The target is the DUF2949 domain-containing protein from Leptolyngbya sp. FACHB-261.

Target sequence: MIALPPANDSIVPNVSDEPPRPLSRIEQSLLRRGILTQEQIYRAREIQQAWLGPLPMVLWQLGWIDTPILESLLDLNEALATEN

Starting antibody Fv, numbered sequentially along each chain: VH: EVQLVESGAEVKKPGASVKVSCKASGYTGTVSVMHWVRQAPGQRLEWMGWIFINYDSTKYSQKFQDRVTITRDTSASTAYMELSSLRSEDTAIYYCARQTNRSYYRGNDYRIRSFYYWGQGTLVTVSS VL: QSALTQPASVSGSPGQSITISCTGTSSNIGISDRVSWFQQHPGKAPKLMLYDVSIRSSGVSSRFSGSKSGNTASLTISGLQAEDEADYYCSSIDVKRGLVFGGGTKLTVL

A model of the two together, with the target as the first chain:
Amino acid sequence: MIALPPANDSIVPNVSDEPPRPLSRIEQSLLRRGILTQEQIYRAREIQQAWLGPLPMVLWQLGWIDTPILESLLDLNEALATEN
Amino acid sequence: EVQLVESGAEVKKPGASVKVSCKASGYTGTVSVMHWVRQAPGQRLEWMGWIFINYDSTKYSQKFQDRVTITRDTSASTAYMELSSLRSEDTAIYYCARQTNRSYYRGNDYRIRSFYYWGQGTLVTVSS
Amino acid sequence: QSALTQPASVSGSPGQSITISCTGTSSNIGISDRVSWFQQHPGKAPKLMLYDVSIRSSGVSSRFSGSKSGNTASLTISGLQAEDEADYYCSSIDVKRGLVFGGGTKLTVL
């Protein structure tokens, strides 16, 4: 399960020996709903690291999601938090 | 109709700190990012940082990150910018600028809107 | 050094059209439509003219239009009027720097 992507994979922003992290529930929702591609999600992870901000706000500030989508992601995030 | 009112002009000595406030009124949208931008006399606009108001999450310009702190008080609808270790080249007008979204969600056509409203500016003069 | 490059000045005669360019990179203008244009008259705070590349702020004349191609955004002012004489700044989101501005363009109406 530890295989790295091929060398020509343009989706991987940081080449490393570690496998990519599994998709979060929010990221899975964005893919499933067809809002973002997998390439965009990996790019968003890079930007999130640079901005140190919450992923929904990062996506909104980039203009990659609109306000109704942002609000739906906040609701999903709150539901996950209440399971703590 | 959003209105941003900044605190009054300040005169400071080198080495001091200044804290400028920016009070917002007239808007209650779901998204709010407060930016701080300064402009030295005759110079260009210079971004200092932002705060995602609802998350209390900040990002600073690399130039200012060691000296600037941006905070907010949501109960007072006010954001603050504090700049420490002032130098004469910090003499400038300090603006707050609110990036906000008004949703026009009626049925099928929904548009992302990212408005900027500016405060009147706060002159900070640093002289000995 | 501003992250976005604008011409230092542009001039035109009343009634002409002019275009102000704003050139960035794939890390800012090339990746996001969060591109805004601000007008600033002397002694005044900046005023939002256009946002999200091409959308006019409320009350802004249709003489102002915006576009983007690749890493370059453009502001076009048609039918120039004396009151259009001002400084114009573009801004964009940058994946590392946050918000970035152009260096500003002084528009003179002759």
């Amino acid at each position: 399960m530890i295989a790295l992507p091929p060398a020509n994979d343009s989706i991987v922003p940081n080449v490393s020996d570690e496998p990519p992290r599994p998709l979060s529930r929010i990221e899975q929702s964005l893919l499933r709903r067809g809002i973002l591609t997998q390439e965009q999600i990996y790019r968003a992870r890079e930007i999130q690291q640079a901005w140190l901000g919450p992923l929904p706000m990062v996506l909104w500030q980039l203009g990659w999601i609109d306000t109704p989508i942002l609000e739906s992601l906040l609701d999903l995030n709150e539901a996950l938090a209440t399971e703590n | 109709e959003v209105q941003l009112v900044e605190s009054g002009a300040e005169v400071k000595k080198p080495g001091a700190s200044v804290k400028v406030s920016c009070k917002a009124s007239g808007y209650t949208g779901t998204v709010s990012v407060m930016h701080w931008v300064r402009q030295a006399p005759g110079q260009r606009l210079e971004w200092m940082g932002w705060i995602f108001i609802n998350y209390d999450s900040t990002k600073y310009s690399q130039k200012f990150q060691d000296r600037v702190t941006i905070t907010r008080d949501t109960s007072a609808s006010t954001a603050y910018m504090e700049l420490s270790s002032l130098r004469s080249e910090d003499t400038a007008i300090y603006y707050c600028a609110r990036q906000t979204n008004r949703s026009y969600y009626r049925g099928n056509d929904y548009r992302i809107r990212s408005f900027y409203y500016w405060g009147q500016g706060t002159l900070v003069t640093v002289s000995s | 050094q501003s992250a976005l490059t604008q011409p230092a000045s542009v001039s035109g005669s009343p009634g002409q059209s002019i275009t102000i360019s704003c050139t960035g990179t794939s890390s800012n203008i090339g990746i996001s439509d969060r591109v805004s244009w601000f007008q600033q008259h002397p002694g005044k705070a900046p005023k939002l003219m256009l946002y999200d590349v091409s959308i006019r702020s409320s009350g802004v004349s249709s003489r102002f239009s915006g576009s983007k191609s690749g890493n370059t955004a453009s502001l076009t002012i048609s039918g120039l009027q004396a009151e259009d004489e001002a400084d114009y700044y573009c801004s964009s989101i940058d994946v590392k720097r946050g918000l970035v501005f152009g260096g500003g363009t002084k528009l003179t109406v002759l």

Nothing here is measured experimentally; all structures and binding effects are computational predictions.

## Design 1: heavy Arg102

The first mutation changes heavy arginine 102 to leucine, at a CDR-H3 position with no steady target contact. Here the swap keeps predicted binding about steady, and the starting design remains the incumbent, the best so far. Leucine makes no lasting contact either, although heavy Ser57 gains a hydrogen bond to the backbone of target Leu52. The charge at position 102 appears dispensable.

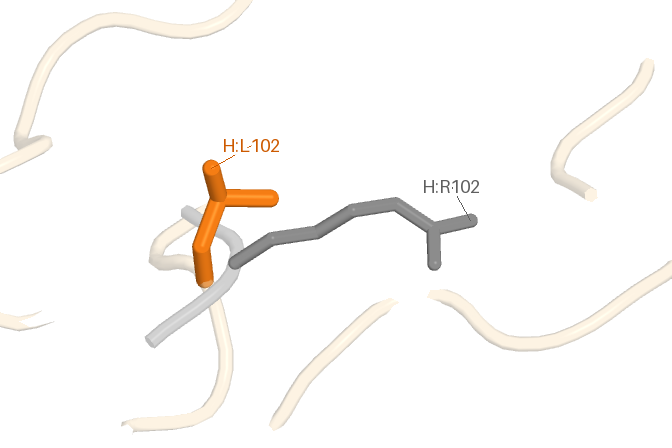
Heavy arginine 102 to leucine, with the old side chain gray and the new one orange; target residues, blue in these close-ups, are too distant to appear. The close-ups each come from a single predicted structure, whose polar contacts are dashed; some don't hold up in repeat predictions, and the text doesn't count them.

## Design 2: light Asp94

Light aspartate 94, whose backbone hydrogen-bonds to target Trp51 from CDR-L3, goes to glycine. Predicted binding after this mutation is weaker. Glycine only grazes Trp51, and heavy Asn101 loses its hydrogen bond to target Thr67. Glycine allows more backbone freedom, which may leave the loop poorly positioned.

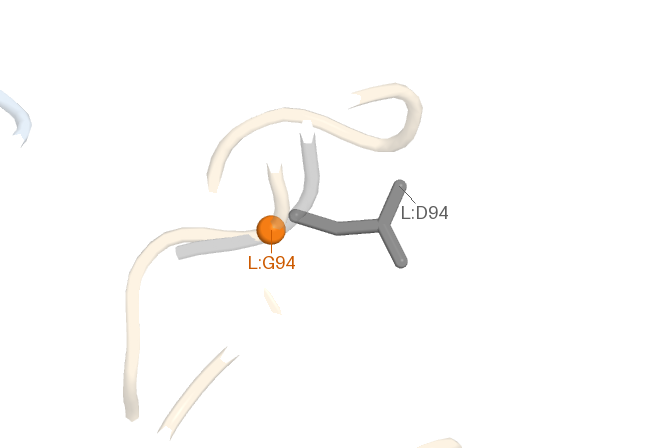
Light aspartate 94 to glycine, with no target residue near enough to draw.

## Design 3: light Ile93

Next comes light isoleucine 93 to glycine. This CDR-L3 side chain rests against target Trp51 and Gln61. If the mutation goes ahead, the incumbent is expected to be by far the better binder. No reliable bound arrangement emerges. Removing the side chain probably takes away nonpolar surface that covers the target tryptophan, and may loosen the loop too.

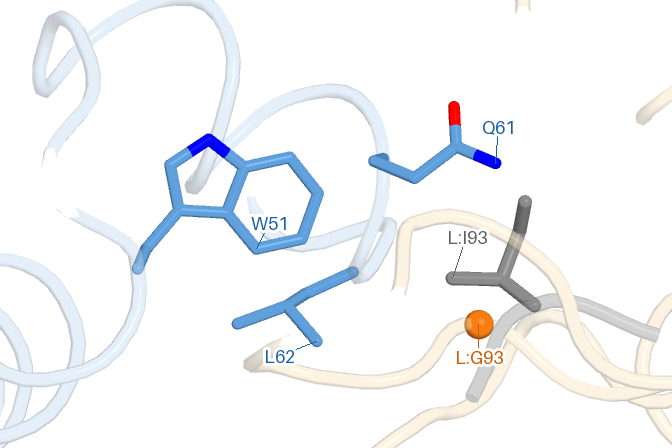
Light isoleucine 93 to glycine, with target Trp51, Gln61 and Leu62.

## Design 4: heavy Gln99

Heavy glutamine 99, in CDR-H3, lies against target Trp60, hydrogen-bonds to target Gln61, and now goes to glutamate. Here the mutation sharply lowers predicted binding, leaving the antibody's placement uncertain. The two side chains have nearly the same shape, but glutamate cannot normally donate a hydrogen bond, and its charge is probably costly to shield from water beside Trp60.

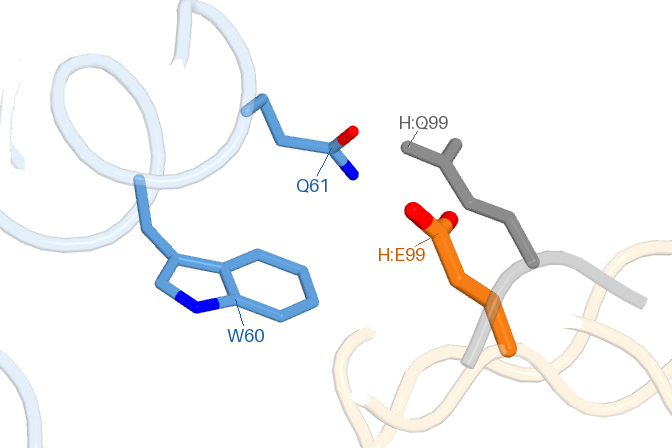
Heavy glutamine 99 to glutamate, with target Trp60 and Gln61.

## Design 5: heavy Phe52

This design changes heavy phenylalanine 52 to valine, replacing a CDR-H2 ring that spans target Pro54, Met57 and Gln61. Modelled binding afterward is weaker. Valine reaches only Met57. Elsewhere, light Ser32 settles against target Leu62 and heavy Asn101 loses its bond to target Thr67. A short, branched side chain seems unable to cover this broad patch, even though it is hydrophobic.

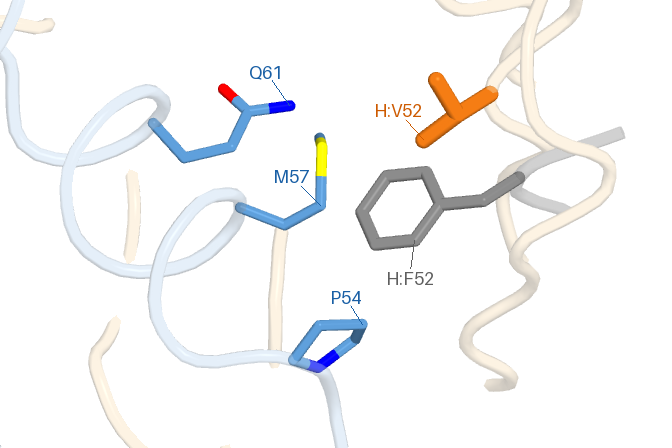
Heavy phenylalanine 52 to valine, with target Pro54, Met57 and Gln61.

## Design 6: heavy Val31 and Gln99

Heavy valine 31 to isoleucine accompanies heavy glutamine 99 to glutamate. Val31, in CDR-H1, touches target Met57, Trp60 and Leu70, while Gln99 engages target Trp60 and Gln61. If both go ahead, the incumbent is predicted to remain the better binder.

Ile31 meets target Thr67, Leu70 and Glu71, and light Arg34 gains contact with target Leu62. Glu99 keeps Trp60 but lacks the Gln61 hydrogen bond, consistent with a need for the amide. The setback is smaller than with glutamate alone, so isoleucine may partly compensate in this setting.

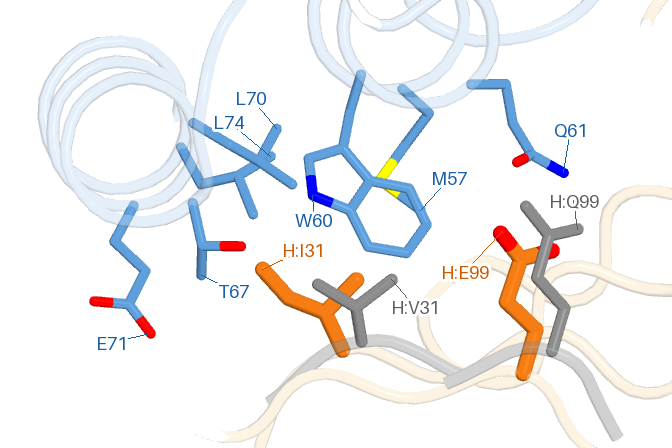
Heavy valine 31 to isoleucine and glutamine 99 to glutamate, with target Met57, Trp60, Gln61, Thr67, Leu70, Glu71 and Leu74.

## Design 7: heavy Ser57 and Ser103

Heavy serine 57 to arginine is paired with heavy serine 103 to asparagine. Ser57, in CDR-H2, brushes the target loop at Leu52, Gly53 and Pro54; Ser103, in CDR-H3, has no steady contact. Here the pair lowers predicted binding. Arg57 only skims Leu52, Asn103 stays unengaged, and heavy Asn101 loses its bond to target Thr67. Arginine may be too bulky beside this loop, but the two effects cannot be separated.

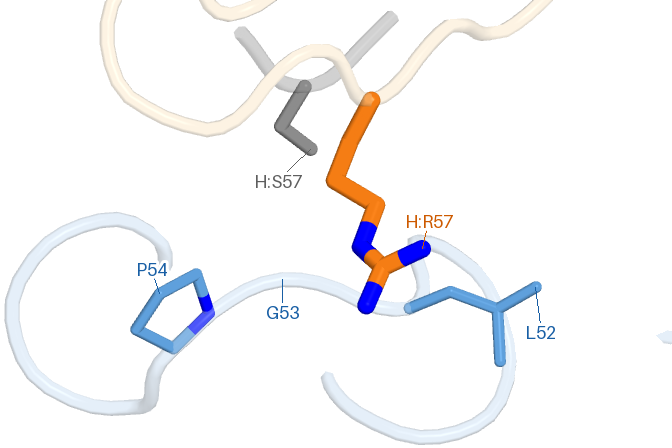
Heavy serine 57 to arginine, with target Leu52, Gly53 and Pro54.

## Design 8: heavy Asn101

Heavy asparagine 101, which touches and hydrogen-bonds to target Thr67 from CDR-H3, goes to arginine. Computed binding after the mutation is about the same, so the incumbent stays. Arginine lies against target Trp60 instead, and heavy Ser57 bonds to the backbone of target Leu52. Either these contacts compensate or the Thr67 bond contributes little.

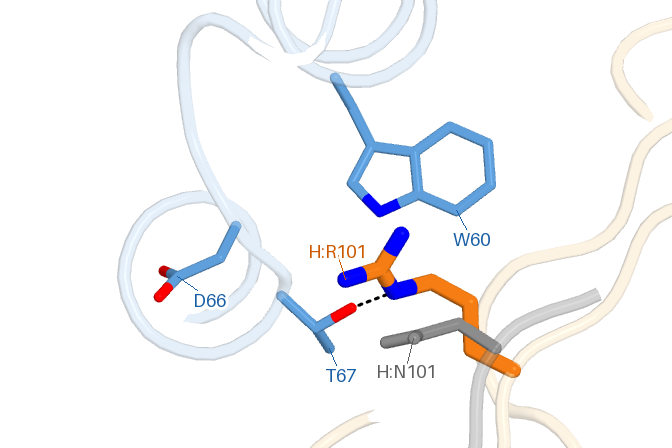
Heavy asparagine 101 to arginine, with target Trp60, Asp66 and Thr67.

## Design 9: heavy His35

The mutation is heavy histidine 35 to asparagine, at a CDR-H1 position in marginal contact with target Gln61. If it goes ahead, the incumbent is expected to be roughly matched, and so it is retained. Asparagine makes no steady contact, and heavy Phe52 loses touch with Gln61. The histidine ring seems to add little.

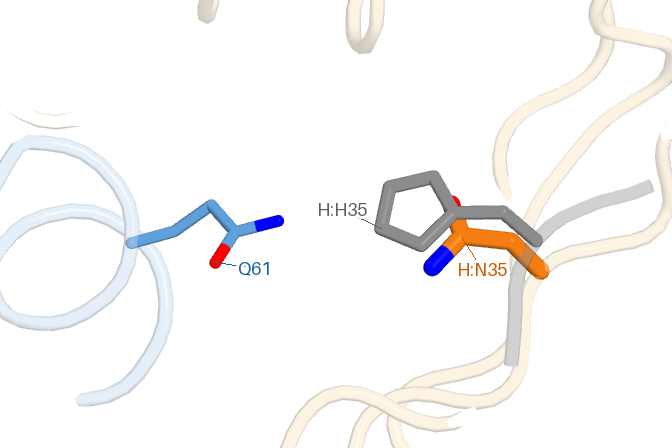
Heavy histidine 35 to asparagine, with target Gln61.

## Design 10: heavy Val31 and Asn101

Heavy valine 31 to methionine joins heavy asparagine 101 to isoleucine. The valine contacts target Met57, Trp60 and Leu70, and the asparagine bonds to target Thr67. Here the combination lowers modelled binding.

Met31 touches target Met57 and Leu74, while Ile101 meets Trp60 and Thr67 without a hydrogen bond. Heavy Ser57 gains its bond to target Leu52, but heavy Phe52 loses target Gln61. Larger nonpolar side chains seem to rearrange the contacts without improving the fit, though neither mutation can be singled out.

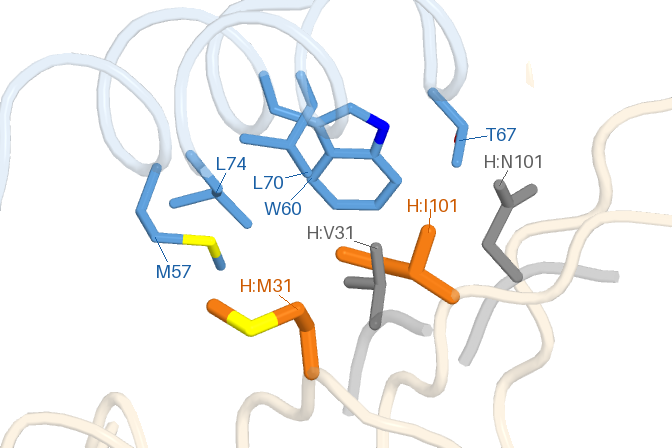
Heavy valine 31 to methionine and asparagine 101 to isoleucine, with target Met57, Trp60, Thr67, Leu70 and Leu74.

## Design 11: heavy Phe52 and light Ile31

Heavy phenylalanine 52 to leucine comes with light isoleucine 31 to valine. Phe52 covers target Pro54, Met57 and Gln61. Ile31, in CDR-L1, leans on target Arg43 and Trp64 and bonds to Trp64 through its backbone. Predicted binding after these mutations is much weaker, with no dependable model of the complex. Both sound conservative, yet together they trim two separate contact patches, which may be more than the interface can absorb.

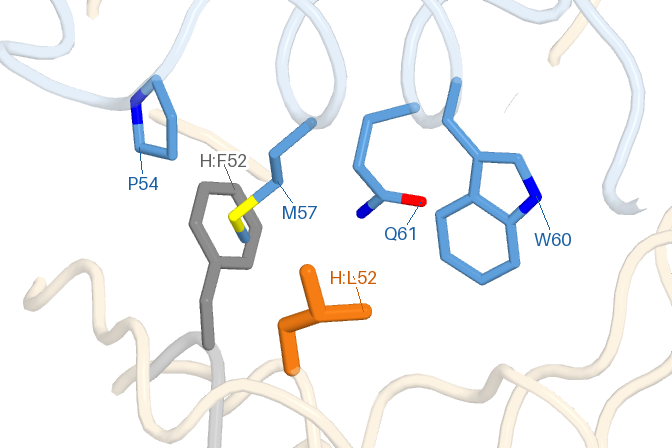
Heavy phenylalanine 52 to leucine, with target Pro54, Met57, Trp60 and Gln61.

## Design 12: light Val95

Light valine 95 goes to alanine. This CDR-L3 residue touches target Ile47 and makes a backbone hydrogen bond to target Trp51. If the mutation goes ahead, the incumbent is predicted to be outperformed, so Ala95 is carried forward in the new incumbent.

Alanine preserves both contacts. Heavy Ser57 gains its bond to target Leu52 and heavy Asn101 loses its bond to target Thr67, but both shifts also occur in designs that do not improve. The contacts therefore leave the gain unexplained; perhaps a methyl group sits more comfortably against the target helix.

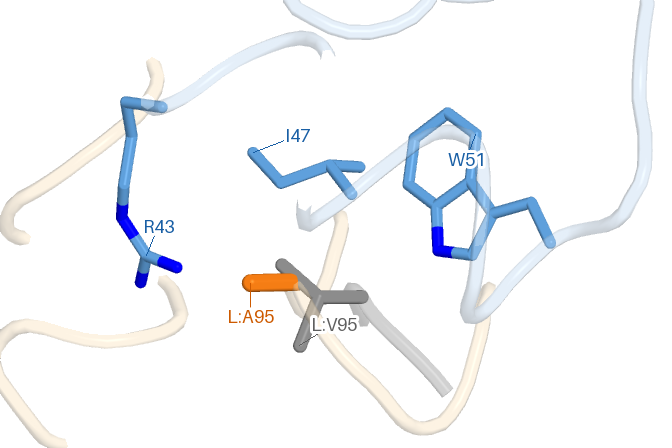
Light valine 95 to alanine, with target Arg43, Ile47 and Trp51.

## Design 13: heavy Trp50

Heavy tryptophan 50, a CDR-H2 residue nestled against target Trp51 and Gln61, goes to glutamate. Here the mutation greatly lowers predicted binding.

Glutamate hydrogen-bonds to Gln61 but loses Trp51, and the antibody shifts. Heavy Val31 trades target Met57 for Thr67, heavy Phe52 trades target Pro54 for Trp60, heavy Val33 also meets Trp60, and heavy Thr30 loses a bond to target Glu71. A new polar contact apparently cannot replace the broad aromatic surface that helps seat the antibody.

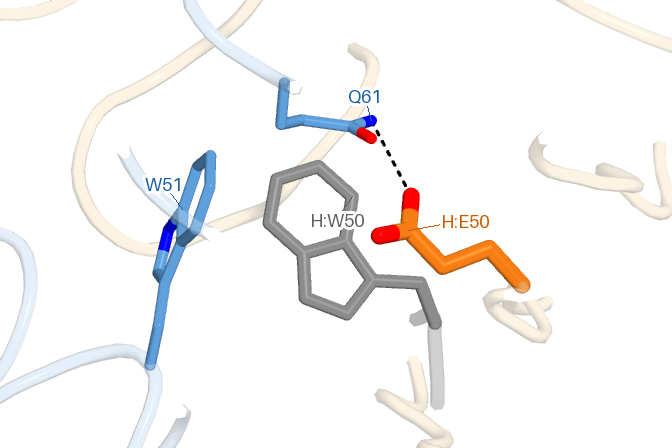
Heavy tryptophan 50 to glutamate, with target Trp51 and Gln61.

## Design 14: heavy Thr30

Heavy threonine 30 to valine replaces a CDR-H1 residue that hydrogen-bonds to target Glu71. Computed binding afterward is about the same, and the incumbent stays. Valine, similar in shape but without a hydroxyl, still touches Glu71. The bond probably earns little because water can satisfy the same groups.

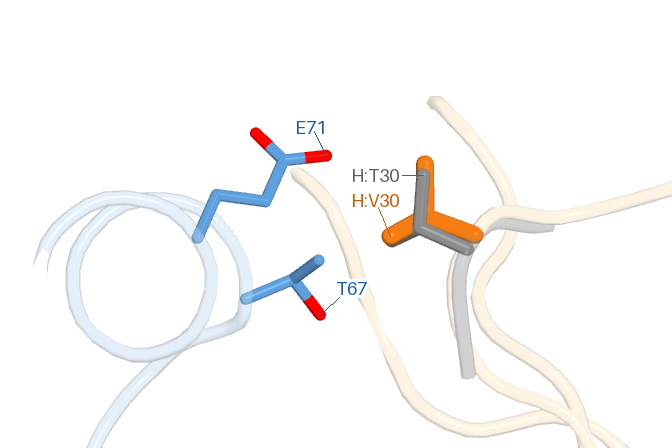
Heavy threonine 30 to valine, with target Thr67 and Glu71.

## Design 15: heavy Phe52 and light Ile31

This design combines heavy phenylalanine 52 to valine with light isoleucine 31 to glutamine. In the incumbent, Phe52 contacts target Pro54 and Met57, and Ile31 engages target Arg43 and Trp64. If both go ahead, the incumbent is expected to bind far better, and the variant finds no convincing placement. Val52 alone cost less in design 5, suggesting that losing isoleucine's nonpolar contact adds harm, although that comparison predates light Ala95.

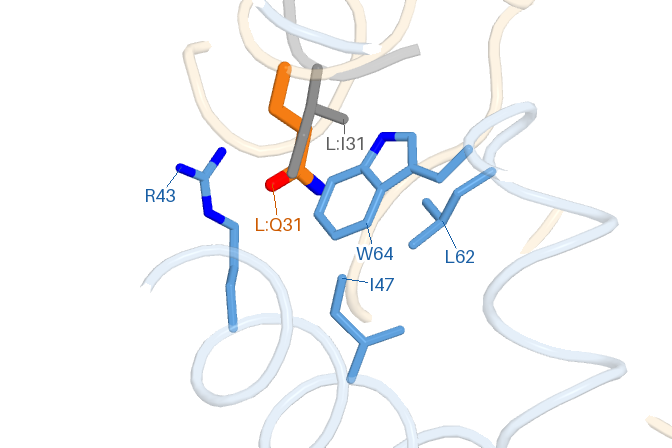
Light isoleucine 31 to glutamine, with target Arg43, Ile47, Leu62 and Trp64.

## Design 16: light Asp94

Light aspartate 94, with its backbone bond to target Trp51, now goes to serine. Here the mutation lowers modelled binding. The bond survives, so direct contacts do not explain the loss. Taken with the glycine result, this suggests that the aspartate side chain matters indirectly, perhaps by stabilizing CDR-L3.

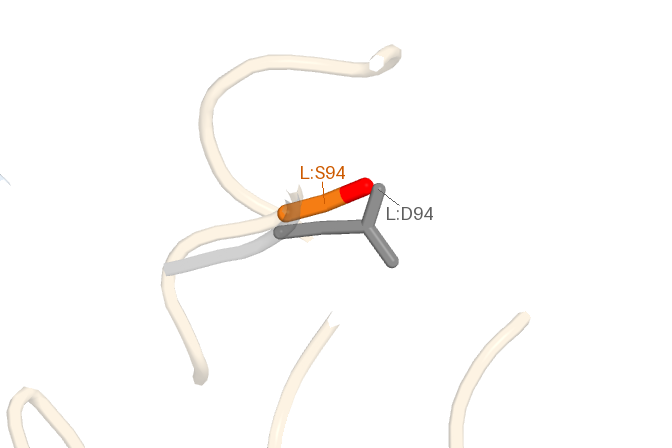
Light aspartate 94 to serine, with no target residue within drawing range.

## Design 17: heavy Arg102 and Ile112

Heavy arginine 102 to leucine is paired with heavy isoleucine 112 to asparagine, both in CDR-H3. Arg102 has no steady contact, while Ile112 rests on target Thr67 and Pro68. Predicted binding after the pair is stronger, and both mutations enter the new incumbent.

Leu102 remains unengaged, and Asn112 lies against target Asp66, where a polar amide plausibly suits the acidic neighbor. Leu102 alone made little difference in design 1, which hints at Asn112, but that was a different background and Asn112 is never tested alone.

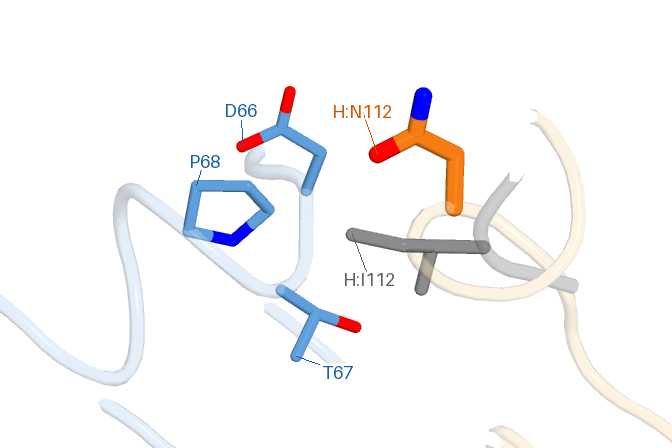
Heavy isoleucine 112 to asparagine, with target Asp66, Thr67 and Pro68.

## Design 18: light Asp94

Light aspartate 94 goes to proline, again at the backbone bond to target Trp51. If this goes ahead, the incumbent is predicted to be much the better binder. No trustworthy complex emerges. Proline's ring restricts the backbone and probably distorts the loop. With glycine and serine also faring worse, aspartate seems best able to support the required shape.

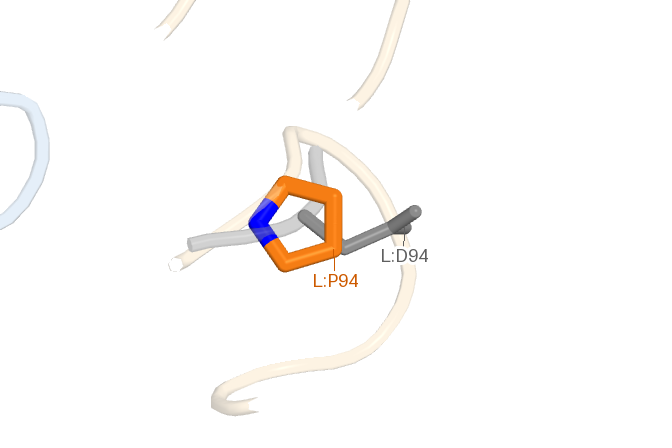
Light aspartate 94 to proline, overlaid on the incumbent's pose, with no target residue close enough to show.

## The final design

The best overall is design 17, carrying light valine 95 to alanine, heavy arginine 102 to leucine and heavy isoleucine 112 to asparagine. It is predicted to bind far better than the start, with a confidently modelled interface.

Final sequence: VH: EVQLVESGAEVKKPGASVKVSCKASGYTGTVSVMHWVRQAPGQRLEWMGWIFINYDSTKYSQKFQDRVTITRDTSASTAYMELSSLRSEDTAIYYCARQTNLSYYRGNDYRNRSFYYWGQGTLVTVSS VL: QSALTQPASVSGSPGQSITISCTGTSSNIGISDRVSWFQQHPGKAPKLMLYDVSIRSSGVSSRFSGSKSGNTASLTISGLQAEDEADYYCSSIDAKRGLVFGGGTKLTVL

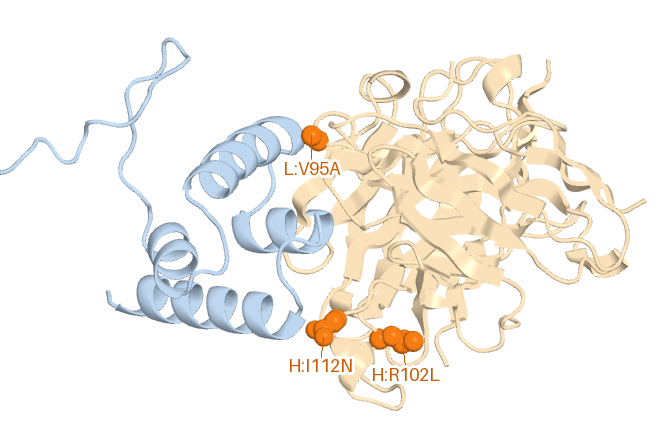
The final complex, with the target pale blue, the antibody pale orange and side chains that differ from the start as orange spheres.

## What this target wants

The predictions favor broad nonpolar contact with the target's helical residues Trp51, Met57, Trp60 and Gln61. Aromatic heavy Trp50 and aliphatic light Ile93 cover Trp51 and Gln61, heavy Phe52 spreads a ring over Pro54 and Met57, and heavy Gln99 offers Gln61 a neutral amide. Light Ile31 against target Arg43 and Trp64 also looks worth keeping, though it is changed only in pairs.

In CDR-L3, the models prefer aspartate at light 94 and a small alanine at light 95, both bonding through the backbone to target Trp51. Near target Asp66, they favor polar heavy Asn112, together with heavy Leu102. Heavy positions 30, 35, 101 and 102 each tolerate the single substitution tried.

The predictions argue against glutamate at heavy 50 or 99, shrinking heavy Phe52 or light Ile93, and replacing light Asp94 with glycine, serine or proline.